Student: The target is a bacterial antibiotic biosynthesis monooxygenase: MLDDSTIVVIRYTALPDRVEEATAALAELIAIVVREEEDCIGITMHAALDDPAQILLWEEWTSREAYQGPHMQTPHLRAFIDRAAERFAGPPEITFWARTAEAMPE

The starting nanobody, numbered sequentially like the target: QVQLQESGGGLVQAGGSLRLSCATSTHITNINVMAWFRQAPGKEREFVAVLLNGYDLTDYANSVKNRFTISRDNAKNTVYLQMNSLKPEDTAVYYCAATEYWYLASEAEKYDNWGQGTQVTVSS

Tutor: All structures and binding effects here are computed, not measured.

Student: Judge the nanobody's N53W and Y55I variant: does predicted binding drop?

Tutor: Yes, it drops sharply, and the binder cannot be placed reliably. In CDR2, N53 only grazes the target's P91, but Y55 hydrogen-bonds to target Y12 and packs against M72, I81 and P92. Losing that ring may matter, though either mutation could be responsible.

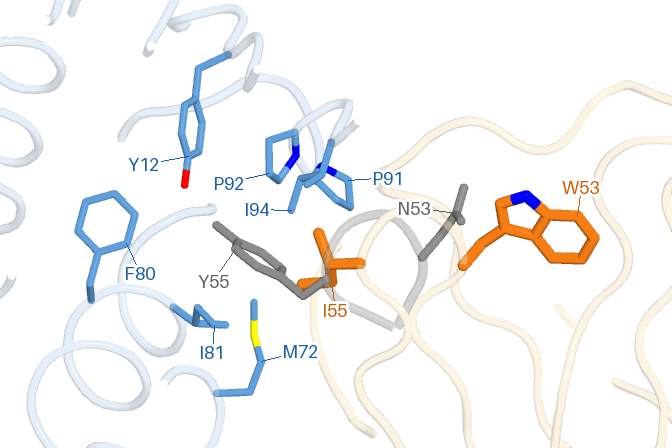
N53W and Y55I overlaid on the earlier pose near target Y12, M72, I81 and P92, with old side chains gray, new ones orange and target residues blue. Only one of the repeated predictions is pictured each time, with dashes for its possible hydrogen bonds; some don't hold up in repeat predictions, and the text doesn't count them.

Student: Do N32Q and G54M make the binder stick better?

Tutor: No, predicted binding is far worse, with no dependable placement. CDR1's N32 rests against target P91, and G54 brushes P91, P92 and I94. Longer side chains may crowd this patch.

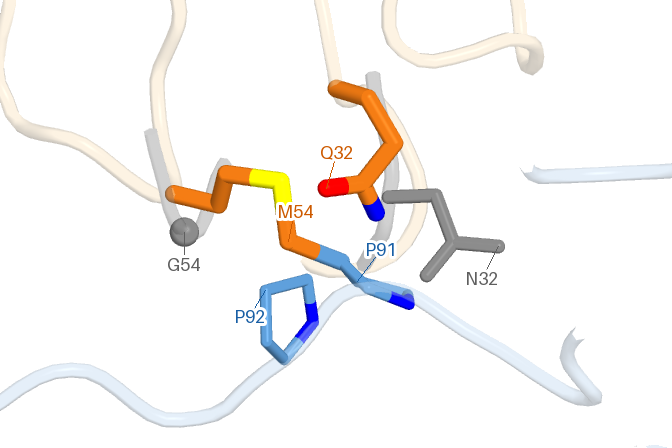
N32Q and G54M beside target P91 and P92.

Student: Say whether L52G with Y55R hurts or helps.

Tutor: It hurts badly in the prediction, leaving the docking uncertain. L52 lightly touches target I81 and P91. The pair removes that side chain and puts a charge in Y55's largely nonpolar site; either could be costly.

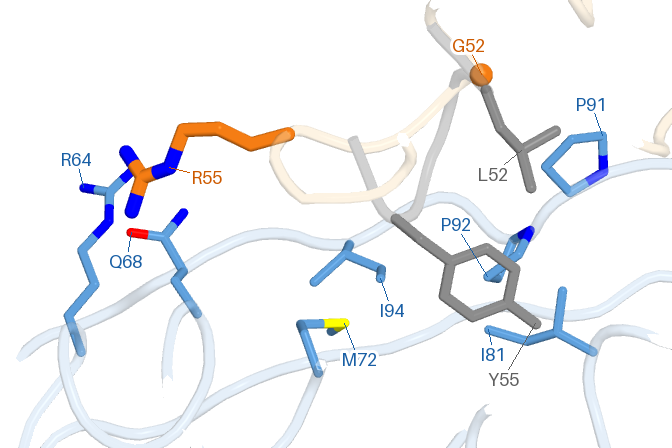
L52G and Y55R overlaid on the earlier pose near target M72, I81, P91 and P92.

Student: Judge N53T alone: does binding drop?

Tutor: Yes, predicted binding falls steeply, and no clear arrangement emerges. N53's slight contact with target P91 doesn't explain this; perhaps asparagine supports the loop's shape.

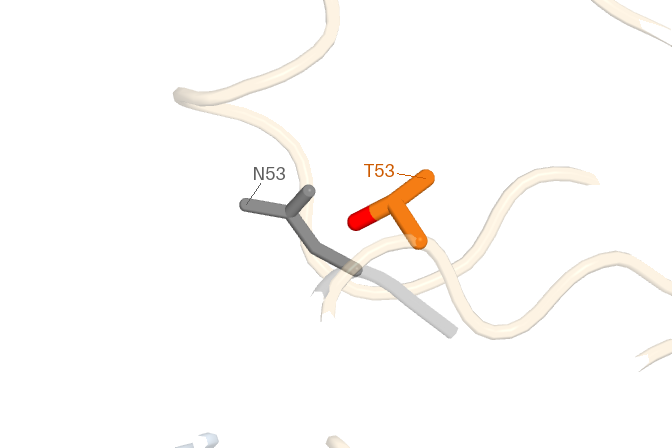
N53T, with no target residue close enough to draw.

Student: Do Y55W and L57Y improve binding?

Tutor: Yes, they improve predicted binding, and this becomes the current lead. W55 retains the hydrogen bond to target Y12 and adds packing against Y12, F80 and I94. Y57 keeps leucine's contacts with target M72 and R78 and reaches I81. The binder's D59 also gains a salt bridge to R78, and its W102 picks up A89. Larger rings plausibly cover this hydrophobic surface better, though the credit can't be divided.

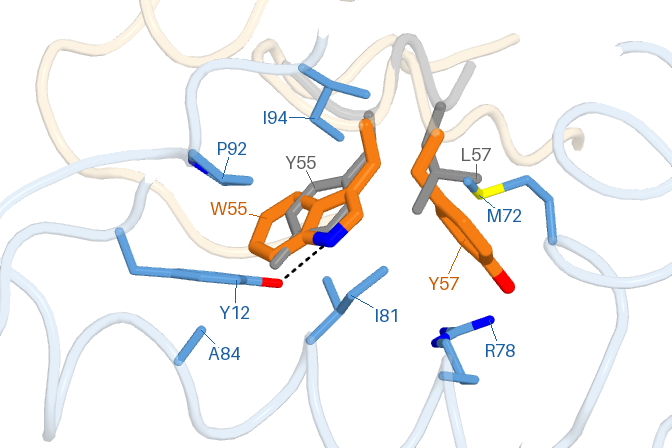
Y55W and L57Y among target Y12, M72, R78, I81, P92 and I94.

Student: Does W55L with Y57F hurt or help?

Tutor: It hurts greatly in the model, which no longer settles on a placement. Both side chains are hydrophobic, but leucine lacks W55's broad ring and phenylalanine lacks Y57's hydroxyl, so greasiness alone seems insufficient.

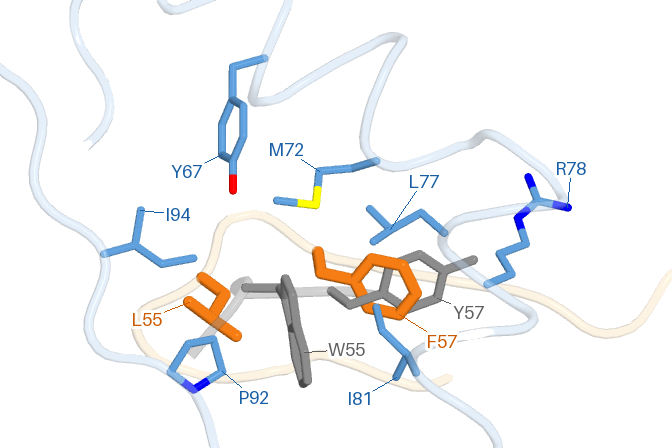
W55L and Y57F near target M72, R78, I81 and P92.

Student: Judge G54W: does binding drop?

Tutor: Yes, the predicted loss is large, and the docking becomes unreliable. Glycine lies close to target P91, P92 and I94. Tryptophan may not fit, or the loop may need glycine's backbone freedom.

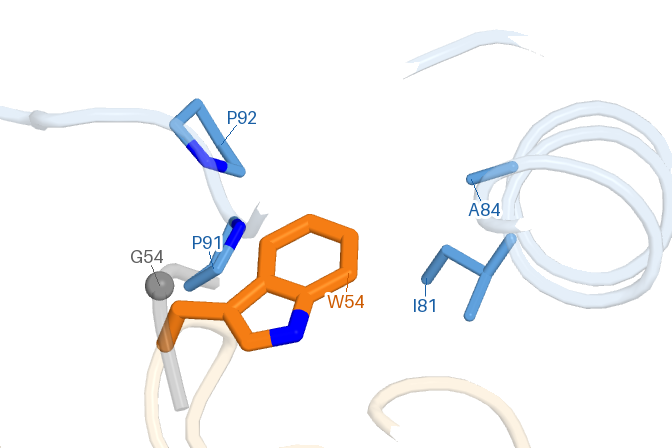
G54W near target I81, A84, P91 and P92.

Student: Does Y101L make it stick better?

Tutor: Yes, predicted binding improves, so it joins the current lead. Neither residue at this CDR3 position holds a steady target contact. Elsewhere, W55 gains target A84 and loses M72 and F80, while N32 loses P91. The contacts don't explain the gain, which may be indirect.

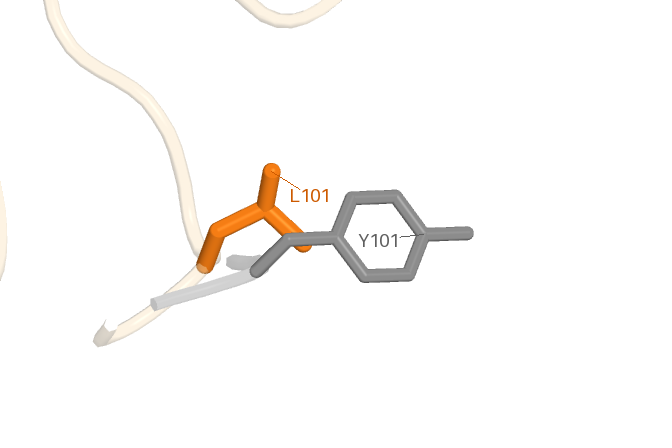
Y101L, with no target residue close enough to draw.

Student: Say whether G54A with K110D hurts or helps.

Tutor: It hurts severely in the prediction, and the binder sits differently. A54 grazes target A85 instead of P91, P92 and I94. In CDR3, K110 has no lasting contact, while D110 brushes target R64 and Q68. Even a methyl at 54 may be unwelcome, but the charge reversal could also be responsible.

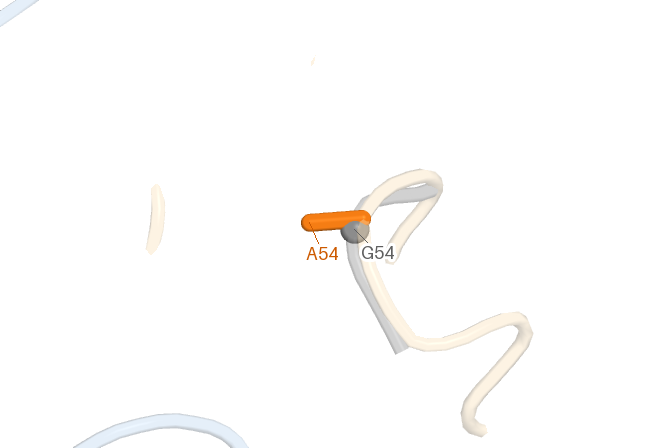
G54A, with the old binder overlaid on the new pose and no target residue close enough to draw.

Student: Judge D56G with A105V: does binding drop?

Tutor: No, predicted binding climbs, and both enter the current lead. D56 has no stable target contact, G56 only skims target M72, and CDR3's position 105 makes no steady contact either way. The contacts explain little. Glycine might ease the backbone between W55 and Y57, but valine could equally contribute.

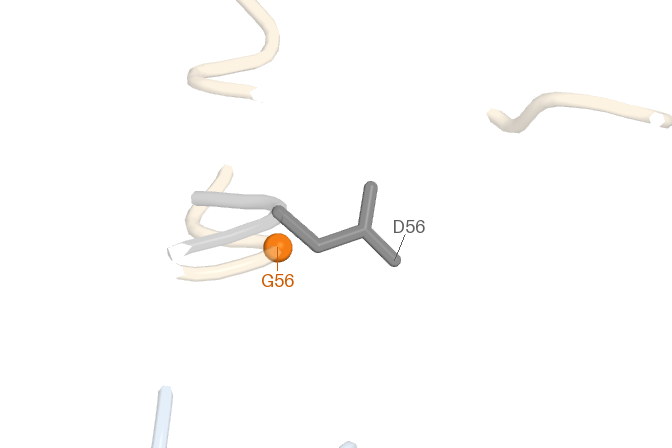
D56G, with no target residue close enough to draw.

Student: Does L104Q improve binding?

Tutor: No, predicted binding stays roughly where it is, so the current lead keeps leucine. CDR3's L104 packs against target R78, whereas glutamine just brushes D82. The binder's Y57 also loses M72, and its K65 comes near the like-charged R78. Leucine's contact therefore looks dispensable.

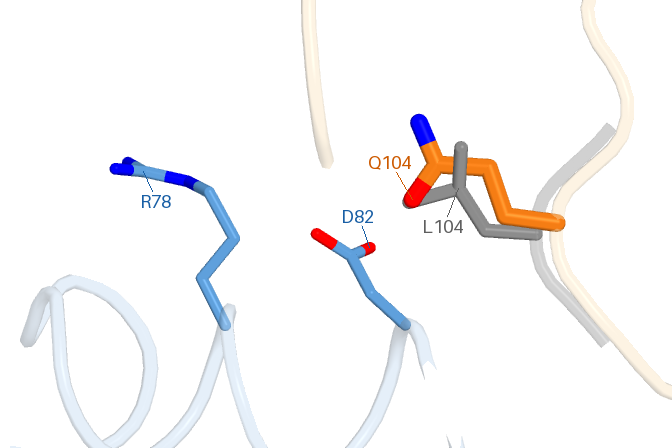
L104Q beside target R78 and D82.

Student: Does G56I hurt or help?

Tutor: It hurts predicted binding. Glycine's light touch on target M72 gives way to equally light ones on Q68 and F96. Isoleucine adds no real packing, and its branched side chain may strain the loop.

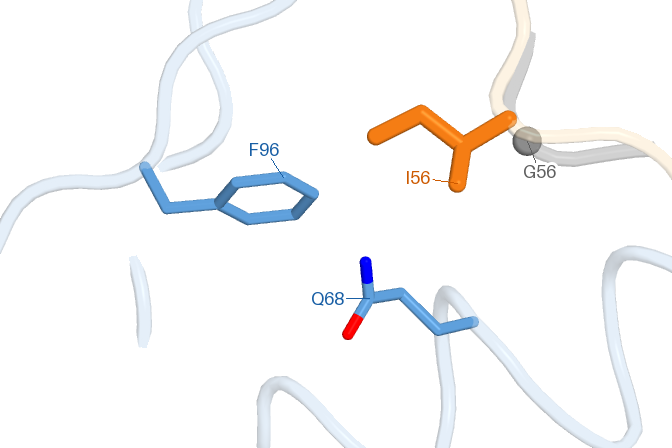
G56I near target Q68 and F96.

Student: Judge Y57R with W102L: does binding drop?

Tutor: Yes, it drops heavily in the prediction, without a trustworthy placement. CDR3's W102 spreads across target A84, A85 and F88 through P91, which leucine probably cannot cover. Arginine at 57 would also face the target's positive R78. Either could account for the loss.

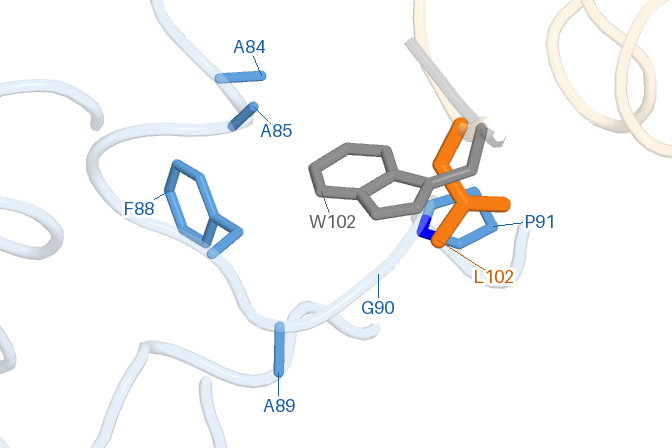
W102L overlaid on the earlier pose beside target A84, A85, F88, A89, G90 and P91.

Student: Does W55R make it stick better?

Tutor: No, predicted binding is much worse, and the binder's position becomes uncertain. W55 hydrogen-bonds to target Y12 and lies against I81, A84 and P92. Arginine can donate hydrogen bonds too, so this single mutation suggests the site wants an uncharged ring.

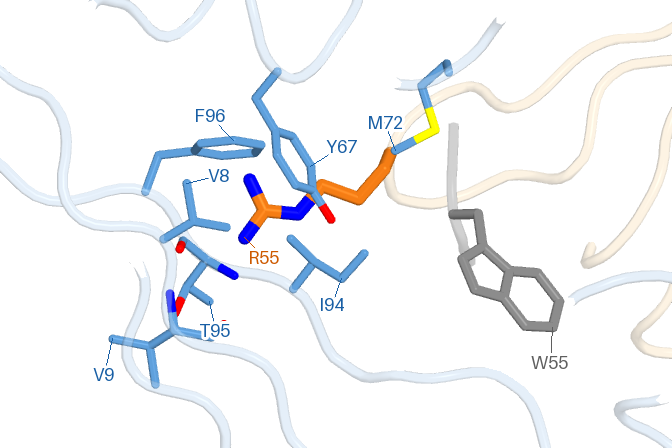
W55R overlaid on the earlier pose near target Y67, M72, I94 and F96.

Student: Say whether G54I with L104W hurts or helps.

Tutor: It hurts badly in the model, leaving no convincing docking. Bulk replaces both the glycine near target P91, P92 and I94 and the leucine against R78. Since G54W alone does similar damage, I suspect position 54, though L104W isn't tested separately.

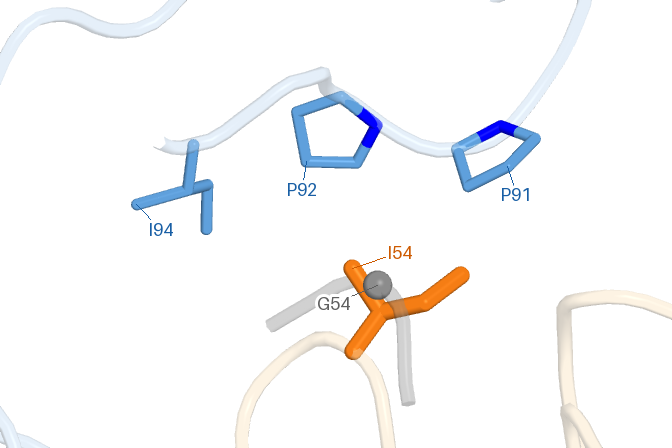
G54I beside target P91, P92 and I94.

Student: Judge Y57W: does binding drop?

Tutor: Yes, predicted binding drops a long way. Yet tryptophan keeps tyrosine's contacts with target M72, R78 and I81 and adds L77, so the contacts don't explain it. Touching more residues need not mean fitting better.

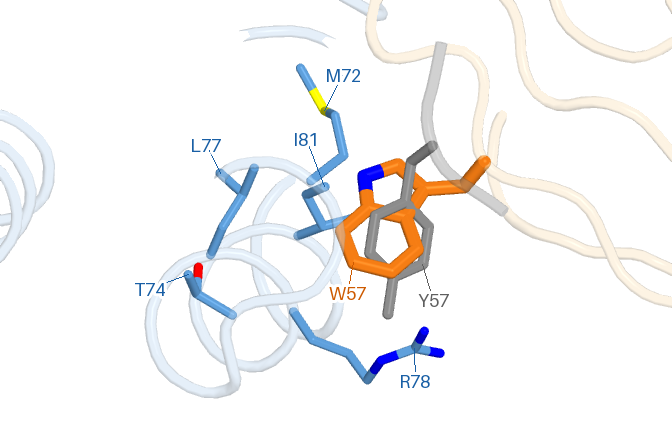
Y57W among target M72, T74, L77, R78 and I81.

Student: Which design is best overall?

Tutor: The current lead, carrying Y55W, D56G, L57Y, Y101L and A105V. It is predicted to bind far better than the start, with a confidently modelled interface.

Its sequence is: QVQLQESGGGLVQAGGSLRLSCATSTHITNINVMAWFRQAPGKEREFVAVLLNGWGYTDYANSVKNRFTISRDNAKNTVYLQMNSLKPEDTAVYYCAATELWYLVSEAEKYDNWGQGTQVTVSS

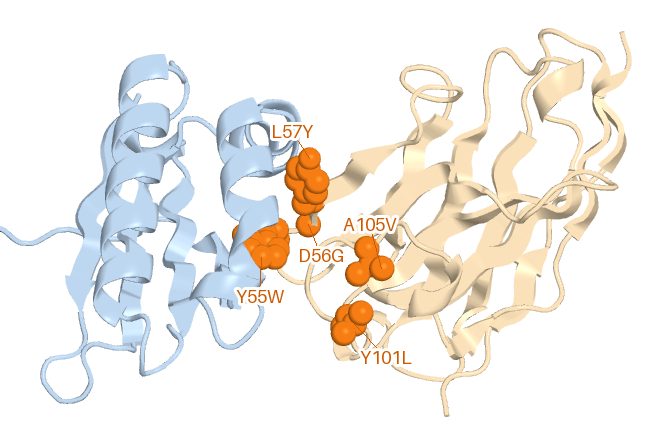
The final complex, with the target pale blue, the binder pale orange and side chains that differ from the start as orange spheres.

Student: What does this target want from a binder?

Tutor: The predictions favor aromatic side chains on its largely hydrophobic helix and loop surface. The binder's W55 hydrogen-bonds to target Y12 and packs against I81, A84 and P92; its Y57 meets M72, R78 and I81; and its W102 covers A84, A85 and F88 through P91. Around these, binder D59 supplies a negative charge for target R78, Y103 rests on A85, and L104 touches R78 but tolerates glutamine.

They also favor keeping the binder's N53, glycines at 54 and 56, and leucine at 101, with V105 supported only alongside G56. Avoid arginine at 55, tryptophan at 57 and bulk at 54 or 56. Aliphatic replacements at 55 or 102 also look risky, though they appear only in paired mutations.